Nanobody design against a metallo-beta-lactamase domain-containing protein

Target: MKVKHYFTGPYEVNAYIVYDETKSAYIVDPGGYKPELNSFIVENELNLEYIVLTHGHGDHIGGVEQLKDLYPQVKVVAHRNEKEMLESPYQNTSIEIYGRPITITADIWVEDGQELKCGDMTMHFIYTPGHTKGGMCILCGNILFSGDTLFQMSIGRTDFYGGDFDELINSIKTKLFVLPDDTIVCPGHMGETTILAEKRYNPFVRI

Starting nanobody, numbered sequentially along the chain: QVQLQESGGGLVQAGGSLRLSCAASGNTFFLYIMGWYRQAPGKEREFVAAITRDGNTAYADSVKGRFTISRDNAKNTVYLQMNSLKPEDTAVYYCASLETPYWGQGTQVTVSS

In silico complex, binder last:
């Protein structure tokens, strides 16, 4: 399993292309269209099967429409509890960010503990509400795509619609800190970290 | 996009108090979580305290009960009230924003025995 990273969209969301030797691939949180991202898919002959959304904020979804136009067979995956935000341009802030409404309907609505295969890779979906009502993380191999739940030395903000500070802390401590200590965390913004590092040093969630 | 300026450091006797201030300017979007770190000579920078815009706080174990972080959102200013100071609190204290890391220049705190 290999991971390719791009900064995308106006808030530099980390978009992750995840692929294996079968050439099957999915993308996490395409915050905007980037020609280099599409060139990577084409040049490596990747079969883009899924767009996986950790949550529905506008800065994480800005590239979905163009990717669906380029890859009409691609399926959008999101947690079922994120449906309200994805389908509301005010709640997802797309009007504020882009000056126009964006709505997304997922092709696959997942639940906590559900799995989805992509080539020889298995995505494990972990429901982690608190940044949004339907926020989730994706565990694949030894890598956790944490979206805006857990950052290096920080946590997601909870002052937007559907945010809840105590719920976010509980999600991290009960759902993420039970993962192996050497799990690599690839967040929606900023740099990577590990579960061990955040358990030891994170200001808000360390144990 | 954000500038942070600390003030209020100085020399104080053990058992005394100081209040640090951090004035922030620039894009307030980046000021959701603000905090204080410190670095003693020859040691790594360590977390002291943090506060969210809506008032949730976190403290290092070594300062709990002695230090209080607060903020004035209208002034974009964060405060660290440091009571019952000990010589081991001697360090350069840095203000920071946490979700997008910006750092101040630091202010020296020296606690004499």
């Amino acid at each position: 399993m290999k991971v390719k990273h791009y900064f995308t969209g106006p808030y530099e969301v980390n978009a992750y292309i995840v692929y294996d030797e079968t050439k099957s691939a999915y993308i996490v949180d395409p915050g905007g269209y980037k020609p280099e991202l599409n060139s990577f898919i084409v040049e490596n002959e990747l079969n883009l099967e899924y767009i996986v959304l950790t949550h529905g904020h506008g800065d994480h979804i800005g590239g979905v429409e163009q990717l669906k136009d380029l890859y009409p067979q691609v399926k959008v995956v999101a947690h079922r509890n994120e449906k309200e935000m994805l389908e509301s341009p005010y709640q997802n802030t797309s009007i504020e960010i882009y000056g126009r409404p964006i709505t997304i309907t997922a092709d696959i609505w997942v639940e906590d503990g559900q799995e989805l295969k992509c080539g020889d890779m298995t995505m494990h979906f972990i429901y982690t509400p608190g940044h949004t009502k339907g926020g989730m993380c994706i565990l694949c191999g030894n890598i956790l795509f944490s979206g805006d739940t857990l950052f290096q030395m920080s946590i997601g903000r909870t002052d937007f619609y559907g945010g809840d500070f105590d719920e976010l802390i509980n999600s991290i401590k009960t759902k993420l800190f039970v993962l192996p200590d050497d799990t690599i965390v690839c967040p929606g913004h900023m740099g990577e970290t590990t579960i061990l590092a955040e358990k030891r040093y994170n200001p808000f969630v360390r144990i | 996009q954000v500038q942070l300026q600390e003030s209020g450091g100085g020399l104080v006797q053990a058992g005394g108090s100081l209040r640090l201030s951090c004035a922030a300017s620039g894009n307030t979007f980046f000021l959701y979580i603000m905090g204080w770190y410190r670095q003693a000579p020859g040691k790594e920078r360590e977390f002291v305290a943090a506060i969210t815009r809506d008032g949730n706080t976190a403290y290092a174990d070594s300062v709990k009960g002695r230090f209080t972080i607060s903020r004035d959102n209208a002034k974009n200013t964060v405060y660290l009230q440091m009571n019952s100071l000990k010589p081991e609190d001697t360090a350069v204290y840095y203000c920071a924003s946490l979700e997008t890391p910006y750092w101040g220049q630091g202010t020296q705190v020296t606690v004499s025995s």

All structures and binding changes here are computed predictions, not measurements.

Round 1. The swaps are F29M/R53D/A58F/L98H. The binder's Phe29 backbone hydrogen-bonds to target Arg157, Arg53 sits near that same positive residue, Ala58 rests on Phe204, and Leu98 grazes Met153, Ser154, Met190 and Pro203. Modeling suggests that the binder loses affinity, so the start remains the running best. Met29 adds target Phe160, Phe58 adds Phe165 and His98 meets Phe204, but Asp53 lies near the negative Asp159. Binder Thr52 loses Phe204, and Tyr59 loses its backbone bond to Arg206. These losses may outweigh the added packing.

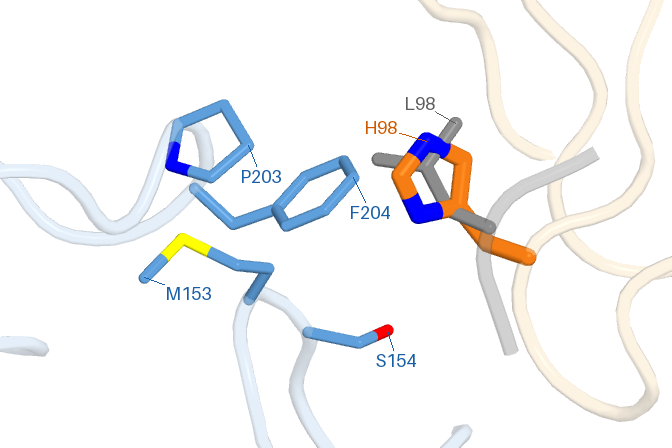
L98H near target Met153, Ser154, Pro203 and Phe204, with the old side chain gray, the new one orange and target residues blue. Dashes in these pictures mark polar contacts in a single prediction; only those that persist from model to model count as bonds in the text.

Round 2. N56K replaces a CDR2 asparagine lying against target Phe165. Swapped into the running best, it is predicted to impair binding and is dropped. Lys56 still touches Phe165, so the contacts do not explain the loss.

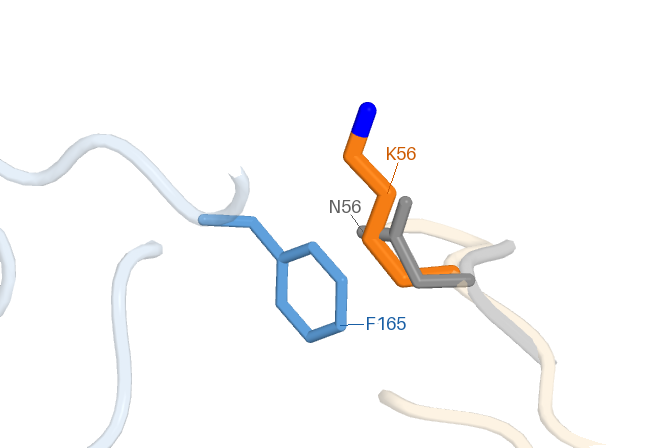
N56K beside target Phe165.

Round 3. T52S/T57E changes two binder threonines: Thr52 leans on target Phe204, and Thr57 just brushes it. The modeled complex suggests much looser binding, with no reliable placement of the binder. Removing a methyl group and adding a charge beside an aromatic ring could each be costly.

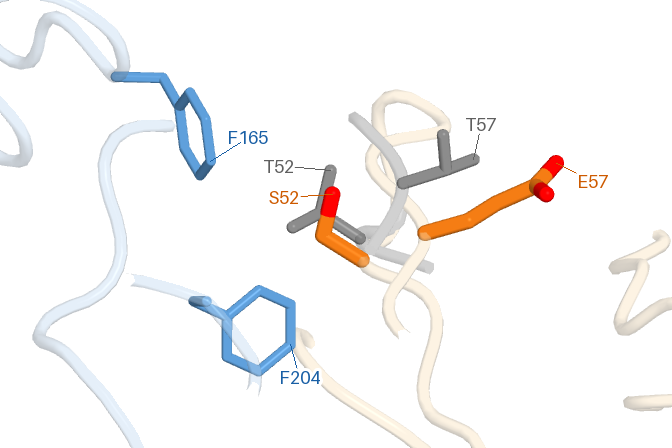
T52S/T57E near target Phe165 and Phe204.

Round 4. In Y32F/L98T, the outgoing Tyr32 contacts target Arg157 and Asp159 and hydrogen-bonds to the Thr158 backbone and side chain, while Leu98 has only glancing contacts. Given these swaps, the binder is expected to bind about the same, and the running best stays. Phe32 lies along all three residues without those bonds, Thr98 hydrogen-bonds to Ser154, and binder Phe29 picks up Phe160. Gains and losses may cancel.

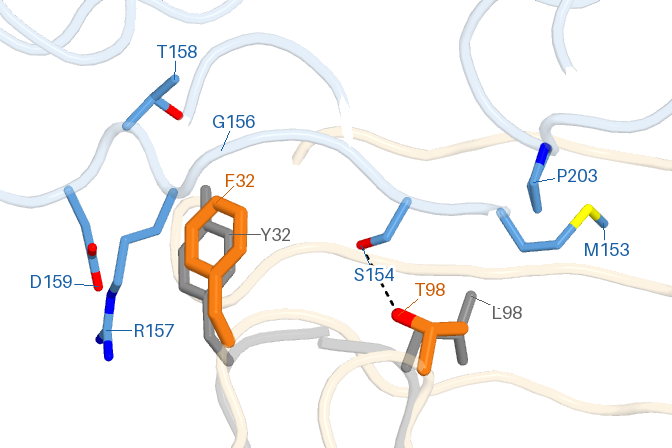
Y32F/L98T with target Met153, Ser154, Gly156 through Asp159, and Pro203.

Round 5. F29E/Y32Q replaces two CDR1 aromatics: Phe29, whose backbone bonds to target Arg157, and Tyr32, which lies along Arg157 through Asp159. The pair greatly weakens predicted binding and is discarded. No dependable pose emerges. Flexible polar side chains may be poor substitutes for rings against this loop.

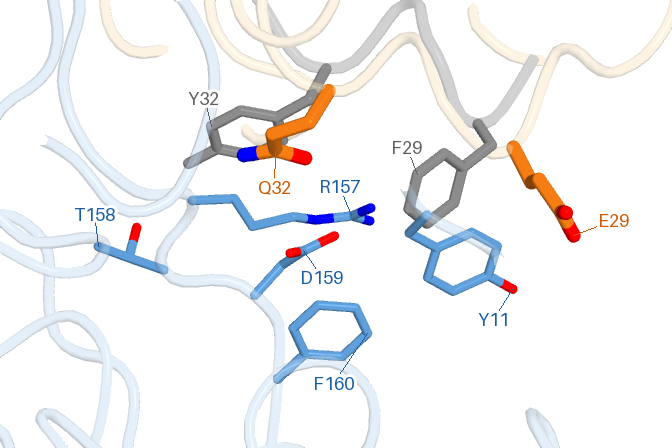
F29E/Y32Q near target Tyr11, Arg157, Thr158, Asp159 and Phe160.

Round 6. Next comes I33P/D54A/A58L/Y59L. Binder Ile33 and Ala58 touch target Phe204, Asp54 skims Thr158, and the Tyr59 backbone bonds to Arg206. Modeling suggests a large loss of affinity, with the binder's position uncertain. Proline could distort the backbone and Leu58 could crowd Phe204, but neither effect is isolated.

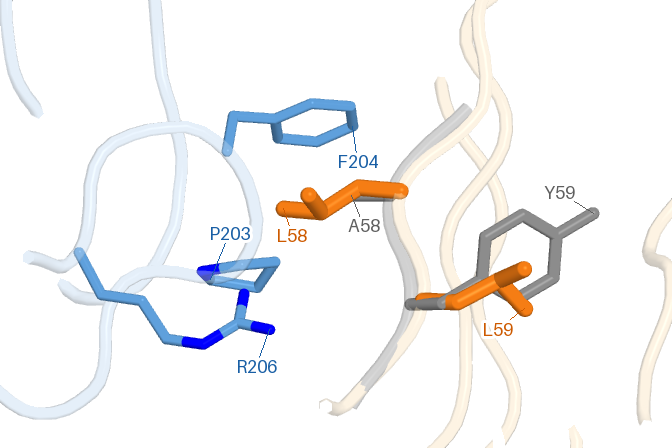
A58L/Y59L, laid onto the earlier design's pose, with target Pro203, Phe204 and Arg206.

Round 7. A58W puts tryptophan in place of the alanine resting on target Phe204. In the running best, this swap is predicted to impair binding severely, and no convincing complex forms. Phenylalanine and leucine here also belong to poorer variants, which suggests little room for bulk.

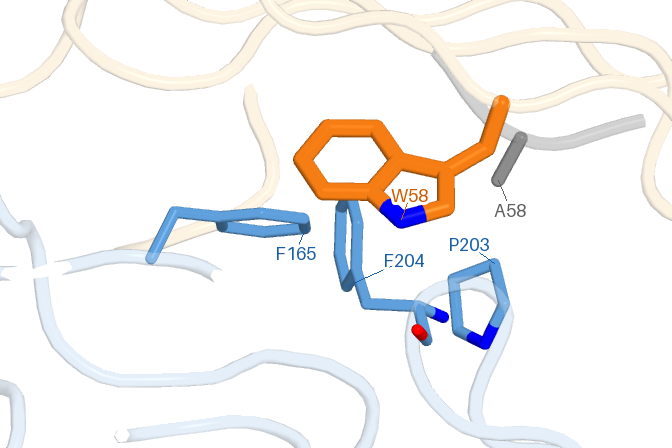
A58W near target Phe165, Pro203 and Phe204.

Round 8. R53D, now alone, reverses the charge of the binder arginine near target Arg157. The model points to far looser binding and cannot settle on a pose, so Arg53 stays. Round 1 offers a possible reason: aspartate here lies near target Asp159, exchanging one repulsion for another.

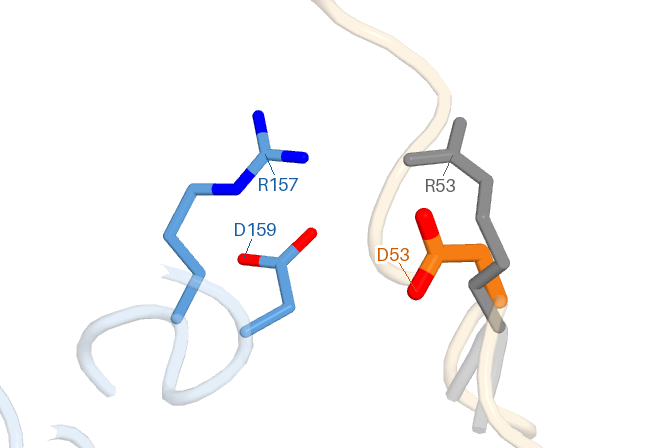
R53D near target Arg157 and Asp159.

Round 9. The swaps are F30A/I33V/N56H/P101G. Binder Phe30 has no steady partner, Ile33 touches target Phe204, Asn56 touches Phe165, and Pro101 grazes Met190. With these swaps the binder is predicted to bind better, and it becomes the running best. Val33 and His56 keep the same partners, while Ala30 and Gly101 make no lasting contact. A histidine ring may suit Phe165, but the contacts do not explain the gain or credit any one swap.

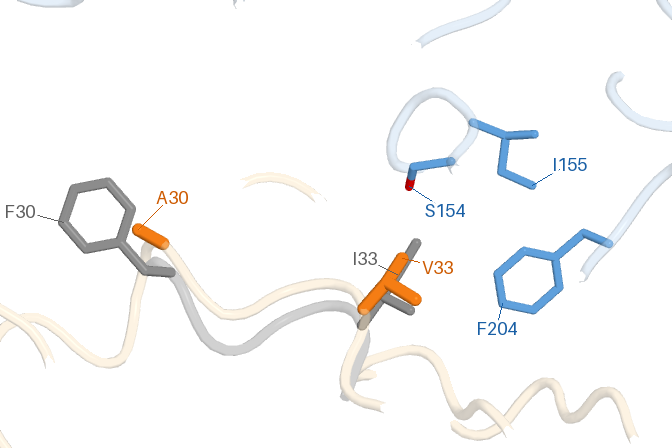
F30A/I33V with target Ser154, Ile155 and Phe204.

Round 10. V33S/T52I changes two binder residues that both lie against target Phe204. The pair improves predicted binding and joins the running best. Both still touch Phe204, while Ser33 adds a hydrogen bond to Ser154 and Ile52 reaches Ile155 and Arg157. Binder Asp54 now meets Arg157 and bonds to the Thr158 backbone and side chain, although Tyr32 loses its bond to that backbone and Tyr59 its bond to Arg206. A small hydroxyl beside a larger nonpolar group probably matches this mixed surface better.

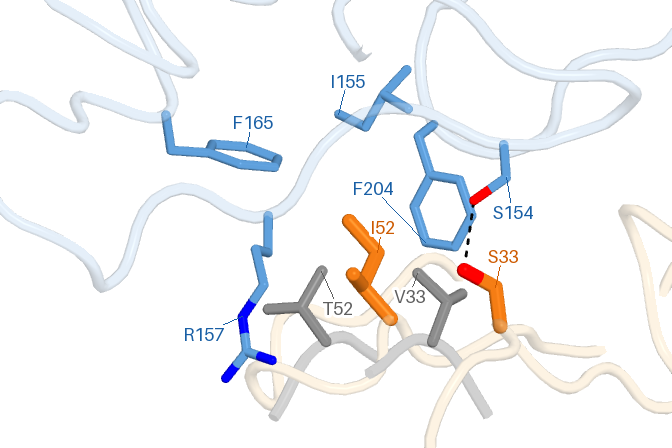
V33S/T52I with target Ser154, Ile155, Arg157, Phe165 and Phe204.

Round 11. S33F/A50L/D54Q/E99N follows. Binder Ser33 bonds to target Ser154 and touches Phe204, Ala50 sits against Pro203 and Phe204, and Asp54 bonds to Thr158 between Arg157 and Asp159. Glu99 contacts Phe151 and Met190 and hydrogen-bonds to Gln152, through backbone, and to Ser154. Modeling suggests a steep fall in affinity, without a trustworthy pose, and the set is dropped. Added bulk at 33 and 50 may overfill the space around Phe204.

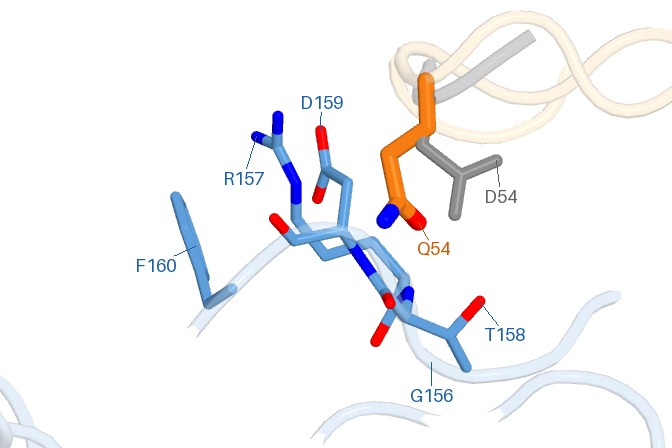
D54Q, laid onto the earlier design's pose, with target Gly156 through Phe160.

Round 12. A50M/D54K replaces the alanine against target Pro203 and Phe204 and the aspartate bonded to Thr158. Swapped into the running best, the pair is expected to impair binding sharply, and the docking is uncertain. Methionine may be too large, and lysine cannot accept hydrogen bonds as aspartate does and could be repelled by Arg157.

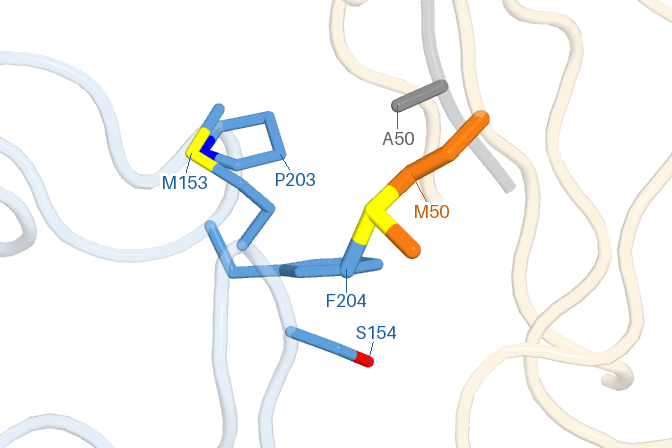
A50M near target Met153, Ser154, Pro203 and Phe204.

Round 13. A50I changes only the alanine facing target Pro203 and Phe204. The model again suggests much looser binding, with no reliable pose, so Ala50 stays. Together with the leucine and methionine variants, this implies a gap too tight for larger side chains, even nonpolar ones.

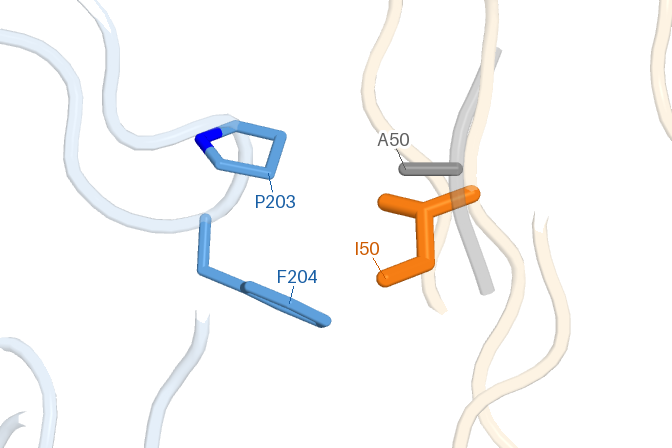
A50I beside target Pro203 and Phe204.

Round 14. The swaps are A30I/S33V/L98M/E99D. Binder Ala30 has no steady partner, Ser33 engages target Ser154 and Phe204, Leu98 touches Met153 and Phe204, and Glu99 contacts Phe151, Gln152, Ser154 and Met190. With this set the binder is expected to bind far worse, so the running best holds. The pose shifts: Val33 keeps only Phe204, Met98 keeps only Met153, Ile30 grazes Arg157, and Asp99 skims Ser154, Arg157 and Met190. Binder Phe29 and Tyr32 regain bonds to Arg157 and Thr158, but Ala50 loses Pro203, Ile52 loses Ile155, and Asp54 loses Arg157. Giving up the Ser154 bonds may let the binder slip.

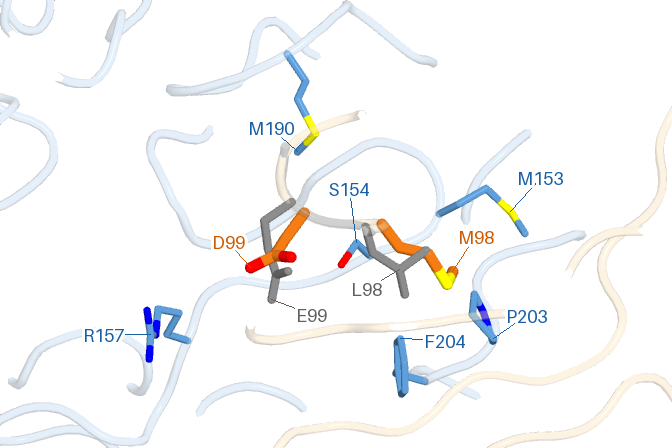
L98M/E99D, with the old binder laid onto the new pose, near target Met153, Ser154, Arg157, Met190, Pro203 and Phe204.

Round 15. E99N alone replaces the CDR3 glutamate that contacts target Phe151, Gln152, Ser154 and Met190. It improves predicted binding and enters the running best. Asn99 keeps only Met190, and binder Asp54 loses its bond to the Thr158 side chain, but Tyr32 gains contact with Ser154 and a bond to the Ile155 backbone. A shorter, neutral side chain may make room for the tyrosine without holding a charge against nonpolar residues. The predicted loss in round 11 therefore probably comes from the other swaps there.

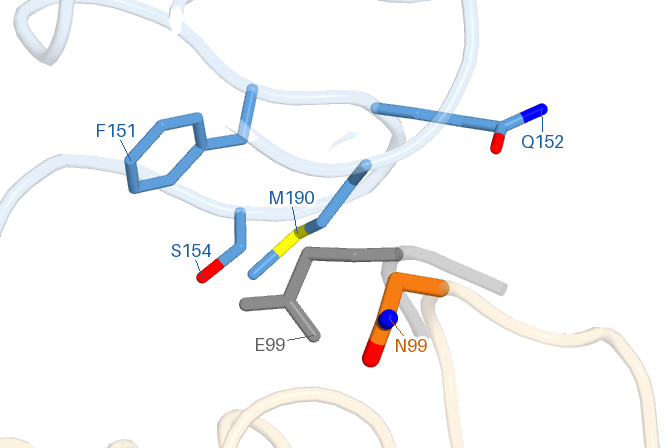
E99N with target Phe151, Gln152, Ser154 and Met190.

The best design overall carries F30A/I33S/T52I/N56H/E99N/P101G. It has a confidently modeled interface and is predicted to bind far better than the start.

Final nanobody: QVQLQESGGGLVQAGGSLRLSCAASGNTFALYSMGWYRQAPGKEREFVAAIIRDGHTAYADSVKGRFTISRDNAKNTVYLQMNSLKPEDTAVYYCASLNTGYWGQGTQVTVSS

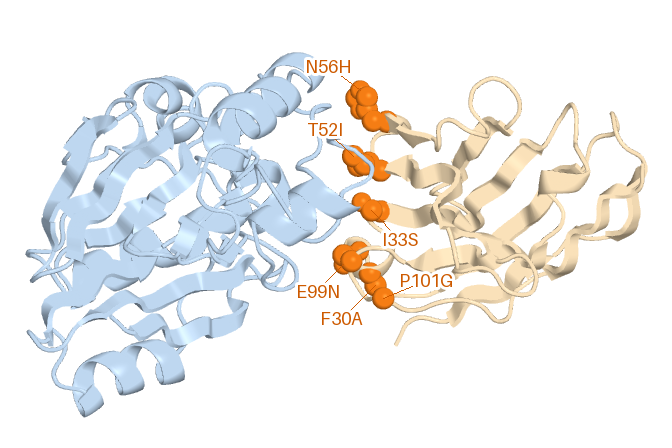
The final complex, with the target pale blue, the binder pale orange and side chains that differ from the start as orange spheres.

Against this target, the predictions favor a close fit around Pro203 and Phe204, with small alanines at binder positions 50 and 58 and Phe47 beside Pro203. They also favor a pairing of nonpolar Ile52, spanning target Ile155 and Phe204, with Ser33, which hydrogen-bonds to Ser154. Target Phe165 accommodates a histidine at binder position 56.

The favored design also keeps its CDR1 aromatics at positions 29 and 32. Phe29 lies against target His189 and Met190, while Tyr32 covers Phe151, Ser154 and Met190 and bonds to the Ile155 and Arg157 backbone. Nearby, position 99 does best with a short, neutral amide. Asp54 supplies a hydrogen-bond acceptor for the Thr158 backbone, though it is never changed alone.

The predictions argue against bulk at binder positions 50 and 58, lysine at 56 and aspartate at 53, where a like charge nearby is not reason enough to reverse the arginine. Less certainly, because these swaps come in groups, they disfavor proline or phenylalanine at 33, glutamine or lysine at 54, and replacing both Phe29 and Tyr32 with polar residues.